FabZ, or 3-hydroxyacyl-[acyl-carrier-protein] dehydratase, is an enzyme of bacterial fatty acid synthesis, and the one targeted here comes from Planctomycetota. The site spans helices, loops and a strand, mixing hydrophobic patches with backbone groups available for hydrogen bonding.

Target sequence: MKSLTQEQIKEQIPHRDPFLWLDEVVEMNETSIHAKKLITDDLDVFRGHYPNFPILPGVLQCEAAFQAGAVLIAQILETGTGEVPVVTRLNNVQFRKMVRPGDTLDIEVELTEQLSNAFFLKGKVSVSGKVTVRLEFACSAANPSA

Starting minibinder, 63 residues long: SSFNDVVFLVYQRALELAATGDTKKLFRFLYEGNIVLFRIGTEITDDEAEAEVLKIFEEIKNS

Structure prediction before any mutation:
Amino acid sequence: MKSLTQEQIKEQIPHRDPFLWLDEVVEMNETSIHAKKLITDDLDVFRGHYPNFPILPGVLQCEAAFQAGAVLIAQILETGTGEVPVVTRLNNVQFRKMVRPGDTLDIEVELTEQLSNAFFLKGKVSVSGKVTVRLEFACSAANPSA
Amino acid sequence: SSFNDVVFLVYQRALELAATGDTKKLFRFLYEGNIVLFRIGTEITDDEAEAEVLKIFEEIKNS
């Protein structure tokens, strides 16, 4: 099991502020990752049209899971290929609980299957042990230069 | 359309707005899209939600 700082996460995936949704990887192995994101009230998403009732959109919780999945897949993709994971499908998405400023996301993603350049994953986002989002998703490794 | 399809549509259109660099439009769309997603199954069907998401996207994109 290993952990990653945010700077080490940036070495693995191309995402950057304001679209970097992982603060750290608490632990990961070949098939699973547990990452965290603190939802602060100064995030750009809360500066929009609804300042009196800030709720983190469910699709951004999905994005956090996708980025955690991308870090996990990056361990599998060999250097020098130039391939990056692209989300191609969502399944069984459930939005179960709202997320507000002050909450810390626990993002847990598991690789369930790999077929060639296709990766299949299950994700769970939780706050204080309560699930906020569950999903399954697929990624394909794609070479941007191809 | 299914619920999964509408969620993925919101995500894909958000990626299009993110590519423009206009974070105000992006986050407005994400917020409005989230409201539509919560209405599926209680107020609107999946097909109606798909149509609303596309309409919201065009309105925001062109604003």

All the structures and binding effects below are computed, not measured.

The binder meets FabZ with two helices. On the first, Phe3, Val7 and Phe8 cover a patch running from target Val87 to Phe95, Asn4 hydrogen-bonds to nearby backbone, and Tyr11 bonds to target Glu63. The second helix lies across target Phe19, Val45, Tyr50, Pro57 and Leu60. Each variant is built on the running best, initially this starting design.

## Variant 1: isoleucine at 31

According to the structural model, isoleucine in place of binder Tyr31 sharply decreases binding. The tyrosine, on the second helix, rests against target Tyr50 and hydrogen-bonds to the backbone of Phe53 and Ile55. With isoleucine, the binder cannot be placed reliably. Losing both ring and hydroxyl may cost more than this starting interface can afford.

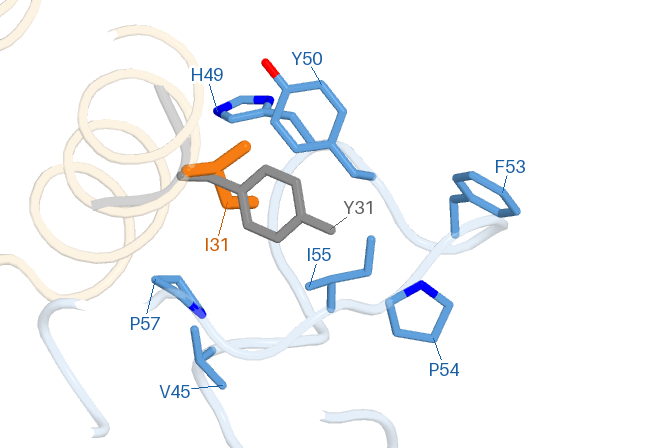
Isoleucine (orange) in place of Tyr31 (gray), overlaid on the earlier pose, with target residues including Tyr50, Phe53 and Ile55 in blue. Throughout, dashed lines are the polar contacts of just the one model drawn; the text goes by what most predictions agree on, which may be fewer bonds.

## Variant 2: histidine at 4

Summary for histidine in place of binder Asn4: a large predicted setback. Asn4 touches target Leu90 and Asn91 while hydrogen-bonding to the backbone of Asn92 and Val93. The variant has no dependable bound structure, plausibly because a ring cannot reproduce the small amide's bonding geometry.

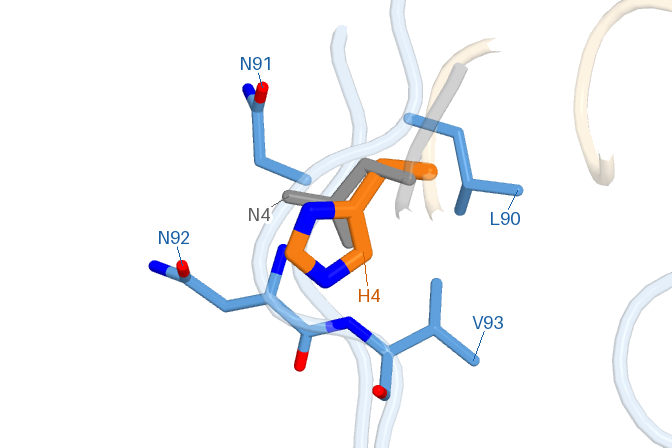
Histidine in place of Asn4, beside target Leu90, Asn91, Asn92 and Val93.

## Variant 3: glutamine at 28

Between the running best and a variant with glutamine in place of binder Arg28, the better predicted binder is the running best, by far. This second-helix arginine makes no consistent contact with FabZ, yet without it the binder's placement becomes uncertain. The contacts do not explain the loss.

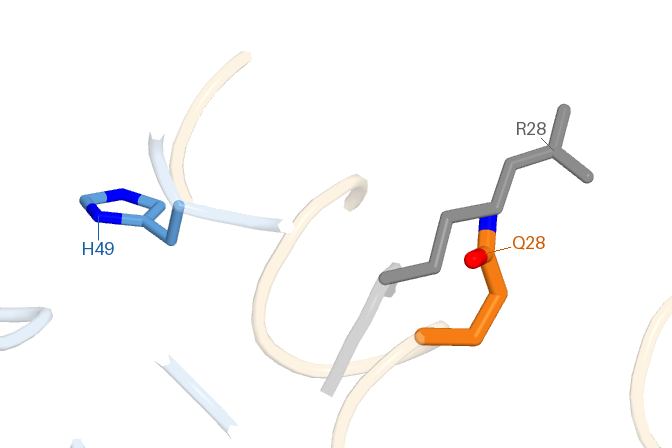
Glutamine in place of Arg28, shown with target His49.

## Variant 4: tryptophan at 4

In the model, tryptophan in place of binder Asn4 greatly weakens binding. No convincing complex emerges. As with histidine, the likely problem is a bulky ring where a compact amide meets the backbone of target Asn92 and Val93.

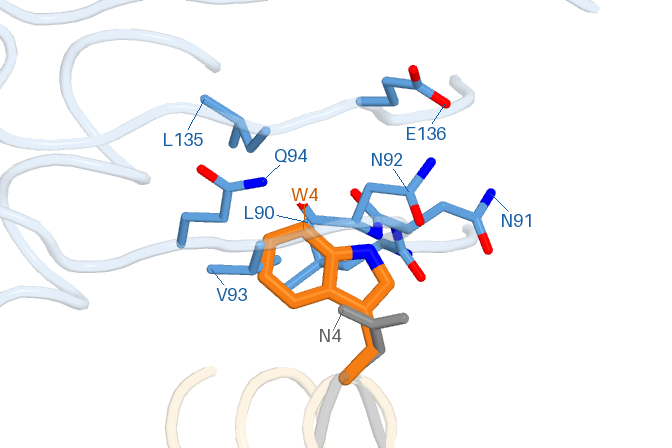
Tryptophan in place of Asn4, overlaid on the earlier pose near target Leu90 through Gln94.

## Variant 5: tyrosine at 10, valine at 27

Tyrosine in place of binder Val10, with valine in place of Phe27, adds up to a major predicted setback. Val10, on the first helix, touches target Val59, while Phe27, on the second, covers Asp44, Val45 and Leu60. The variant finds no clear docking position. Crowding at one spot or a gap at the other could be responsible, but the pair cannot be separated here.

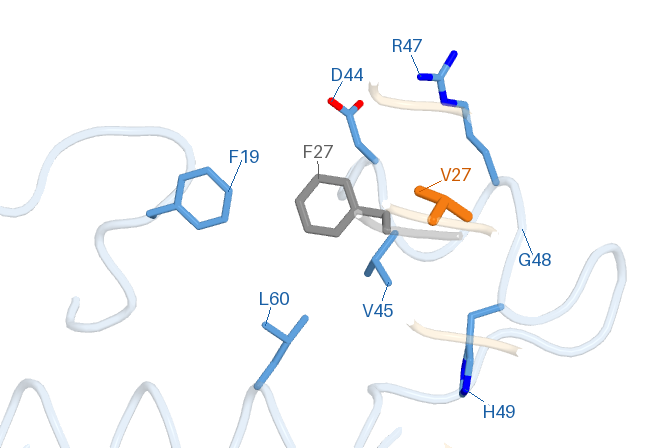
Valine in place of Phe27, with target residues including Asp44, Val45 and Leu60.

## Variant 6: leucine at 31

Of the running best and a variant with leucine in place of binder Tyr31, the prediction strongly prefers the running best. Leucine, like isoleucine, leaves the complex unresolved. Neither side chain can hydrogen-bond to target Phe53 and Ile55, which may matter in this particular design.

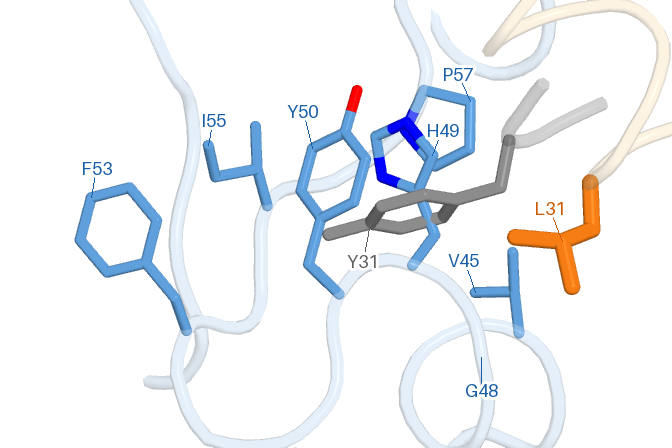
Leucine in place of Tyr31, near target Tyr50, Phe53 and Ile55.

## Variant 7: tyrosine at 32

The model indicates that tyrosine in place of binder Glu32 severely reduces binding. The glutamate, on the second helix, hydrogen-bonds to target Tyr50, and the variant has no trustworthy placement. A large neutral ring is probably a poor stand-in for that flexible, charged acceptor.

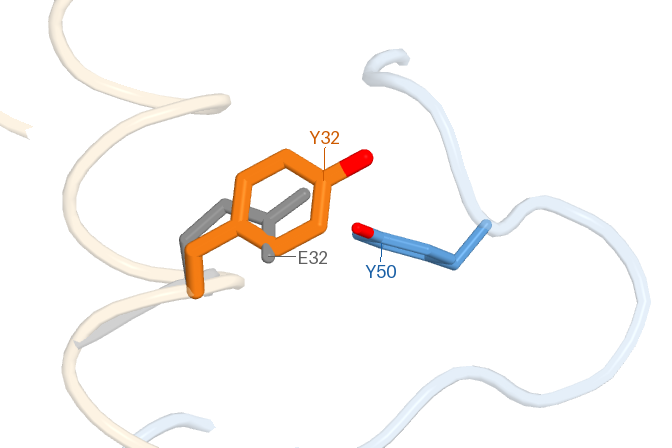
Tyrosine in place of Glu32, overlaid on the earlier pose beside target Tyr50.

## Variant 8: tyrosine at 27

Summary for tyrosine in place of binder Phe27: a predicted improvement. The ring still covers target Asp44, Val45 and Leu60, and the residue now hydrogen-bonds to the backbone of Pro18. Adding a hydroxyl while preserving the packing seems to outweigh the loss of binder Tyr31's bond to target Ile55. This becomes the running best.

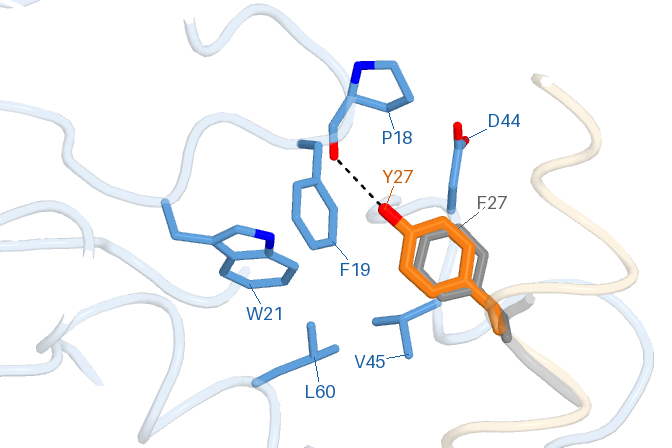
Tyrosine in place of Phe27, among target Pro18, Asp44, Val45 and Leu60.

## Variant 9: leucine at 18

Between the running best and a variant with leucine in place of binder Ala18, the better predicted binder is the variant. Alanine, on the first helix, has no lasting contact with FabZ, whereas leucine reaches target Phe19. The longer side chain likely buries more of that hydrophobic ring. Leu18 is carried forward with Tyr27.

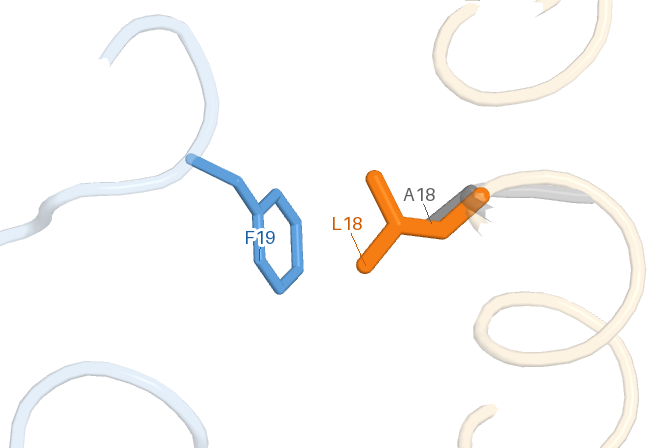
Leucine in place of Ala18, next to target Phe19.

## Variant 10: isoleucine at 31, aspartate at 34

According to the model, isoleucine in place of binder Tyr31 together with aspartate in place of Asn34 increases binding. Position 31 trades contact with target His49 for Val45 and keeps Tyr50. One helical turn along, Asp34 touches target Pro57 and bonds to the backbone of Gly58, as asparagine does.

Why is isoleucine acceptable now? Tyr31 has already lost its backbone bonds, so there may be less to give up, and Tyr27 and Leu18 may add support. Aspartate could also be a stronger hydrogen-bond acceptor. Neither substitution can claim the gain alone, and both join the running best.

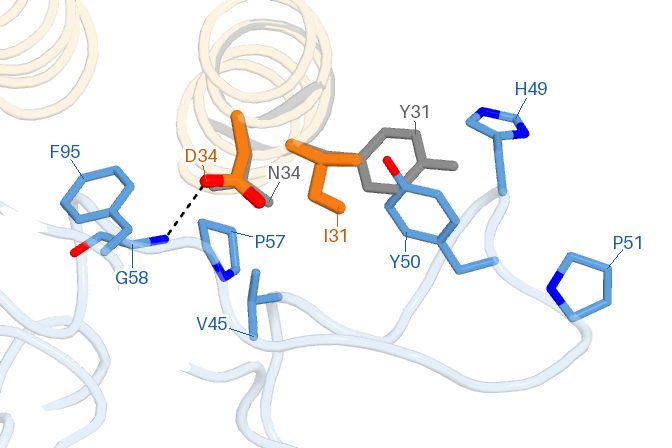
Isoleucine in place of Tyr31 and aspartate in place of Asn34, with target Val45, Tyr50, Pro57 and Gly58.

## Variant 11: phenylalanine at 27, tyrosine at 31

Phenylalanine in place of binder Tyr27, with tyrosine in place of Ile31, amounts to a roughly neutral change in predicted binding. Phe27 gives up the bond to target Pro18 and the contact with Trp21, but still touches Pro18 and the rest of the pocket. Tyr31 keeps target Tyr50 and loses Val45. Aromatic packing at 27 appears sufficient in this combination, and the running best stands.

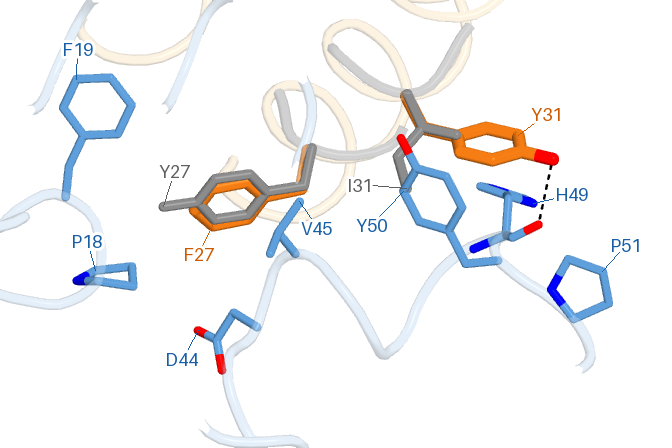
Phenylalanine in place of Tyr27 and tyrosine in place of Ile31, near target Pro18, Phe19, Val45 and Tyr50.

## Variant 12: leucine at 27

Of the running best and a variant with leucine in place of binder Tyr27, the running best is expected to bind far better. Leucine retains target Asp44 and Val45 but loses Phe19, Trp21, Leu60 and the bond to Pro18. Binder Thr23 also parts from Pro18. This pocket seems to need the reach and broad face of a ring.

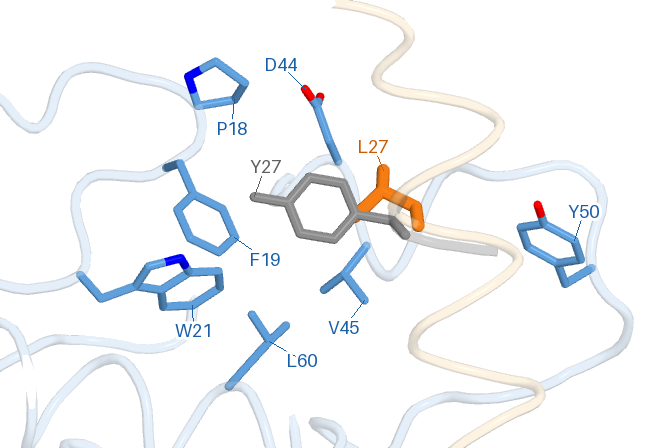
Leucine in place of Tyr27, with target Pro18, Phe19, Trp21, Asp44, Val45 and Leu60.

## Variant 13: leucine at 31

In the model, leucine in place of binder Ile31 leaves binding about the same. It keeps target Val45 and exchanges Tyr50 for Pro57, apparently an even trade between similarly sized hydrophobic side chains. Ile31 stays.

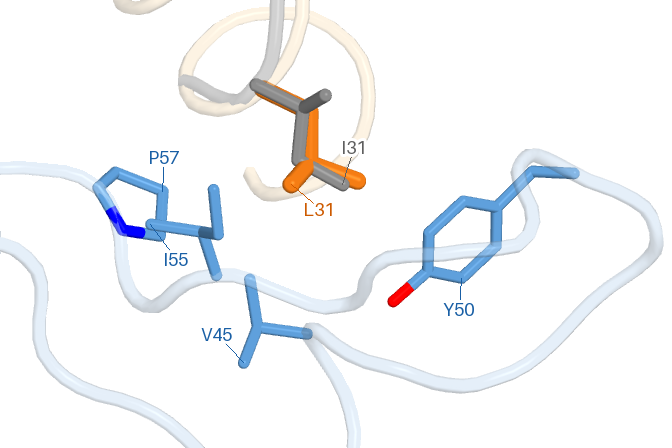
Leucine in place of Ile31, beside target Val45, Tyr50, Ile55 and Pro57.

## Variant 14: alanine at 31

Summary for alanine in place of binder Ile31: a predicted setback. Its contacts with target Val45 and Tyr50 disappear, while binder Ala31 and Asp34 pick up target His49. A methyl group probably buries too little surface to replace isoleucine.

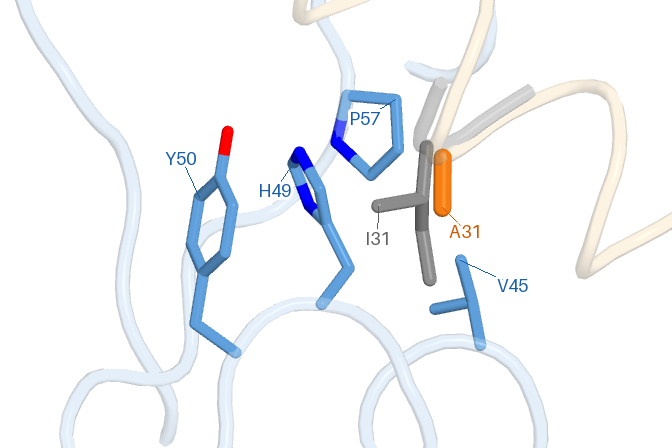
Alanine in place of Ile31, near target Val45, His49, Tyr50 and Pro57.

## Variant 15: tyrosine at 10

Between the running best and a variant with tyrosine in place of binder Val10, the prediction heavily favors the running best. Tyr10 still touches target Val59, and binder Tyr11 gains packing against Glu63. On the other helix, however, Tyr27 loses target Phe19, Trp21 and Leu60. The larger residue may shift the binder enough to loosen that pocket.

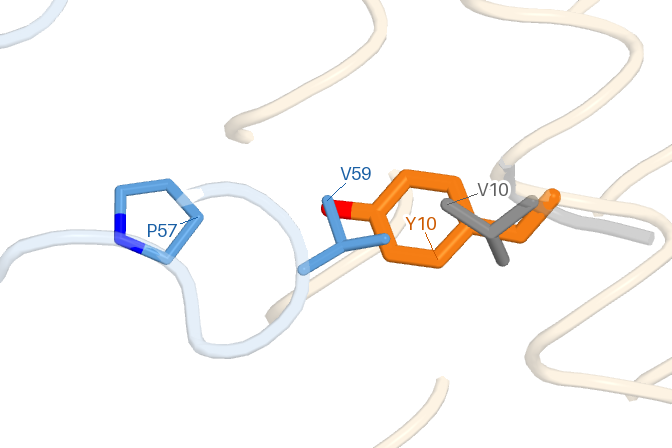
Tyrosine in place of Val10, with target Pro57 and Val59.

## Variant 16: histidine at 10, phenylalanine at 27

The model finds that histidine in place of binder Val10, with phenylalanine in place of Tyr27, leaves binding essentially unchanged. His10 keeps target Val59, while Phe27 touches only Pro18, Asp44 and Val45. Binder Tyr11 and Ile31 gain packing against target Glu63 and Pro57 respectively, but Tyr11 and Leu30 lose Val59, and Leu37 loses Phe95.

Histidine may fit more easily than the larger tyrosine, though the contacts do not fully explain why these losses are tolerated. Neither substitution is kept.

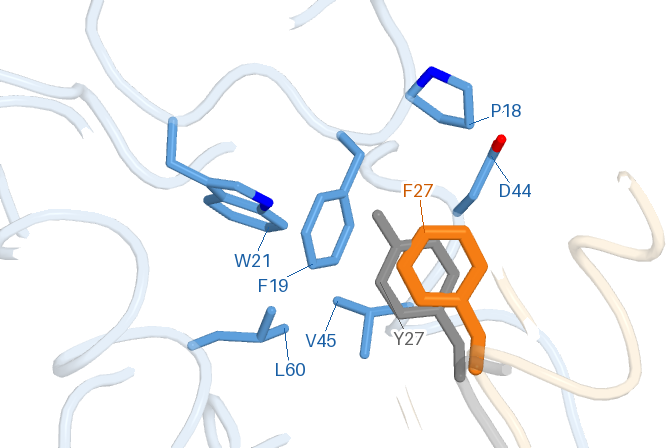
Phenylalanine in place of Tyr27, with target residues including Pro18, Asp44 and Val45.

## Variant 17: glycine at 31

Glycine in place of binder Ile31 comes out as a predicted setback. Its backbone hydrogen-bonds to target His49, which binder Asp34 and Ile35 now also touch, but its packing against Val45 and Tyr50 is gone. As with alanine, His49 seems inadequate compensation, and glycine may also destabilize the helix.

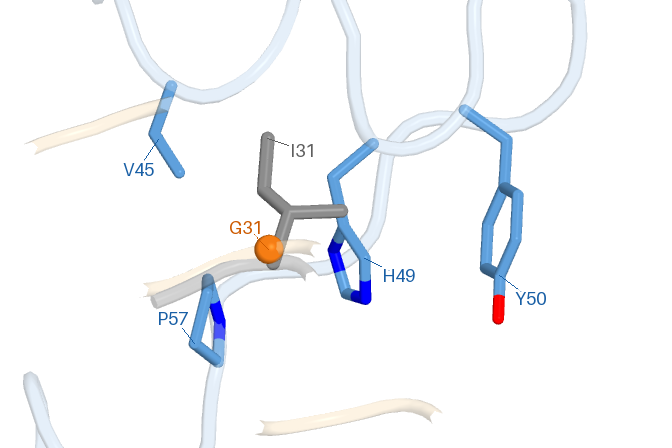
Glycine in place of Ile31, beside target Val45, His49, Tyr50 and Pro57.

## Variant 18: glutamine at 4, leucine at 27

Of the running best and a variant with glutamine in place of binder Asn4 and leucine in place of Tyr27, the running best is much the stronger predicted binder. The variant yields no reliable complex. Leu27 is already damaging alone, so whether glutamine's longer amide could serve target Asn92 and Val93 remains open.

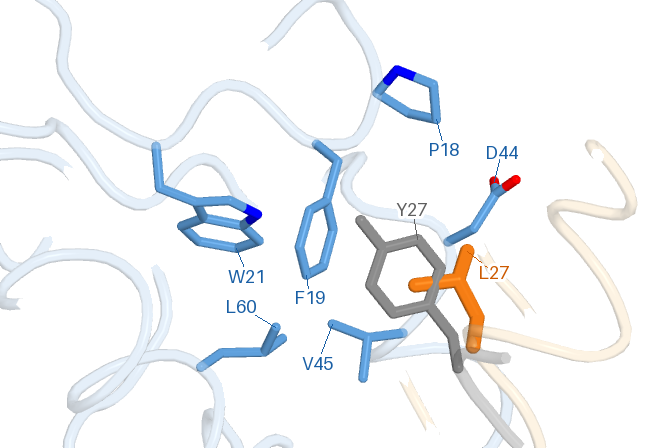
Leucine in place of Tyr27, among target Pro18, Phe19, Trp21, Asp44, Val45 and Leu60.

## The overall best

Variant 10 is the overall best, carrying Leu18, Tyr27, Ile31 and Asp34. It is predicted to bind far better than the starting design, and its interface is modelled with confidence.

Final sequence: SSFNDVVFLVYQRALELLATGDTKKLYRFLIEGDIVLFRIGTEITDDEAEAEVLKIFEEIKNS

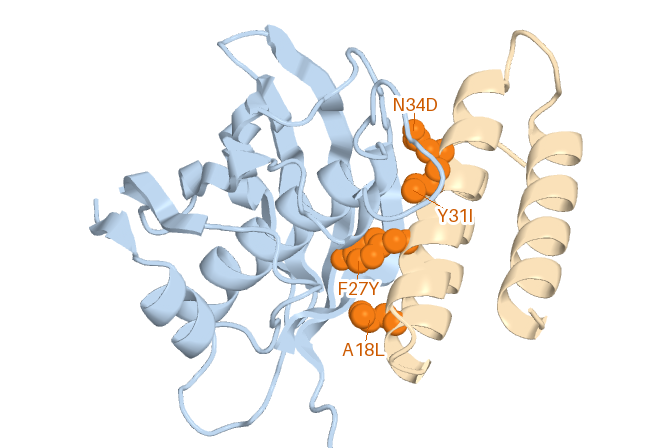
The final complex, with FabZ in pale blue, the binder in pale orange and the side chains changed from the start as orange spheres.

## What FabZ wants from a binder

The predictions favor hydrophobic packing combined with hydrogen bonds to the target's backbone. Binder position 27 does best with an aromatic ring against target Asp44, Val45 and Leu60. Tyrosine adds a bond to Pro18, though phenylalanine serves in some combinations. Leucine at 18 helps cover target Phe19, asparagine at 4 suits the backbone of Asn92 and Val93, and aspartate or asparagine at 34 meets Gly58.

Position 31 depends on its surroundings. Tyrosine is preferred in the starting design, while isoleucine and leucine do about equally well in the final one. The binder's Phe3, Val7, Phe8, Tyr11, Leu26, Leu30 and Leu37 supply further packing, but alternatives there are untested.

The predictions disfavor rings at 4, tyrosine at 10, aliphatic side chains at 27, and alanine or glycine at 31. They also argue for caution with Glu32 and Arg28, each costly to replace in its one test on the starting design, even though Arg28 has no steady partner on FabZ.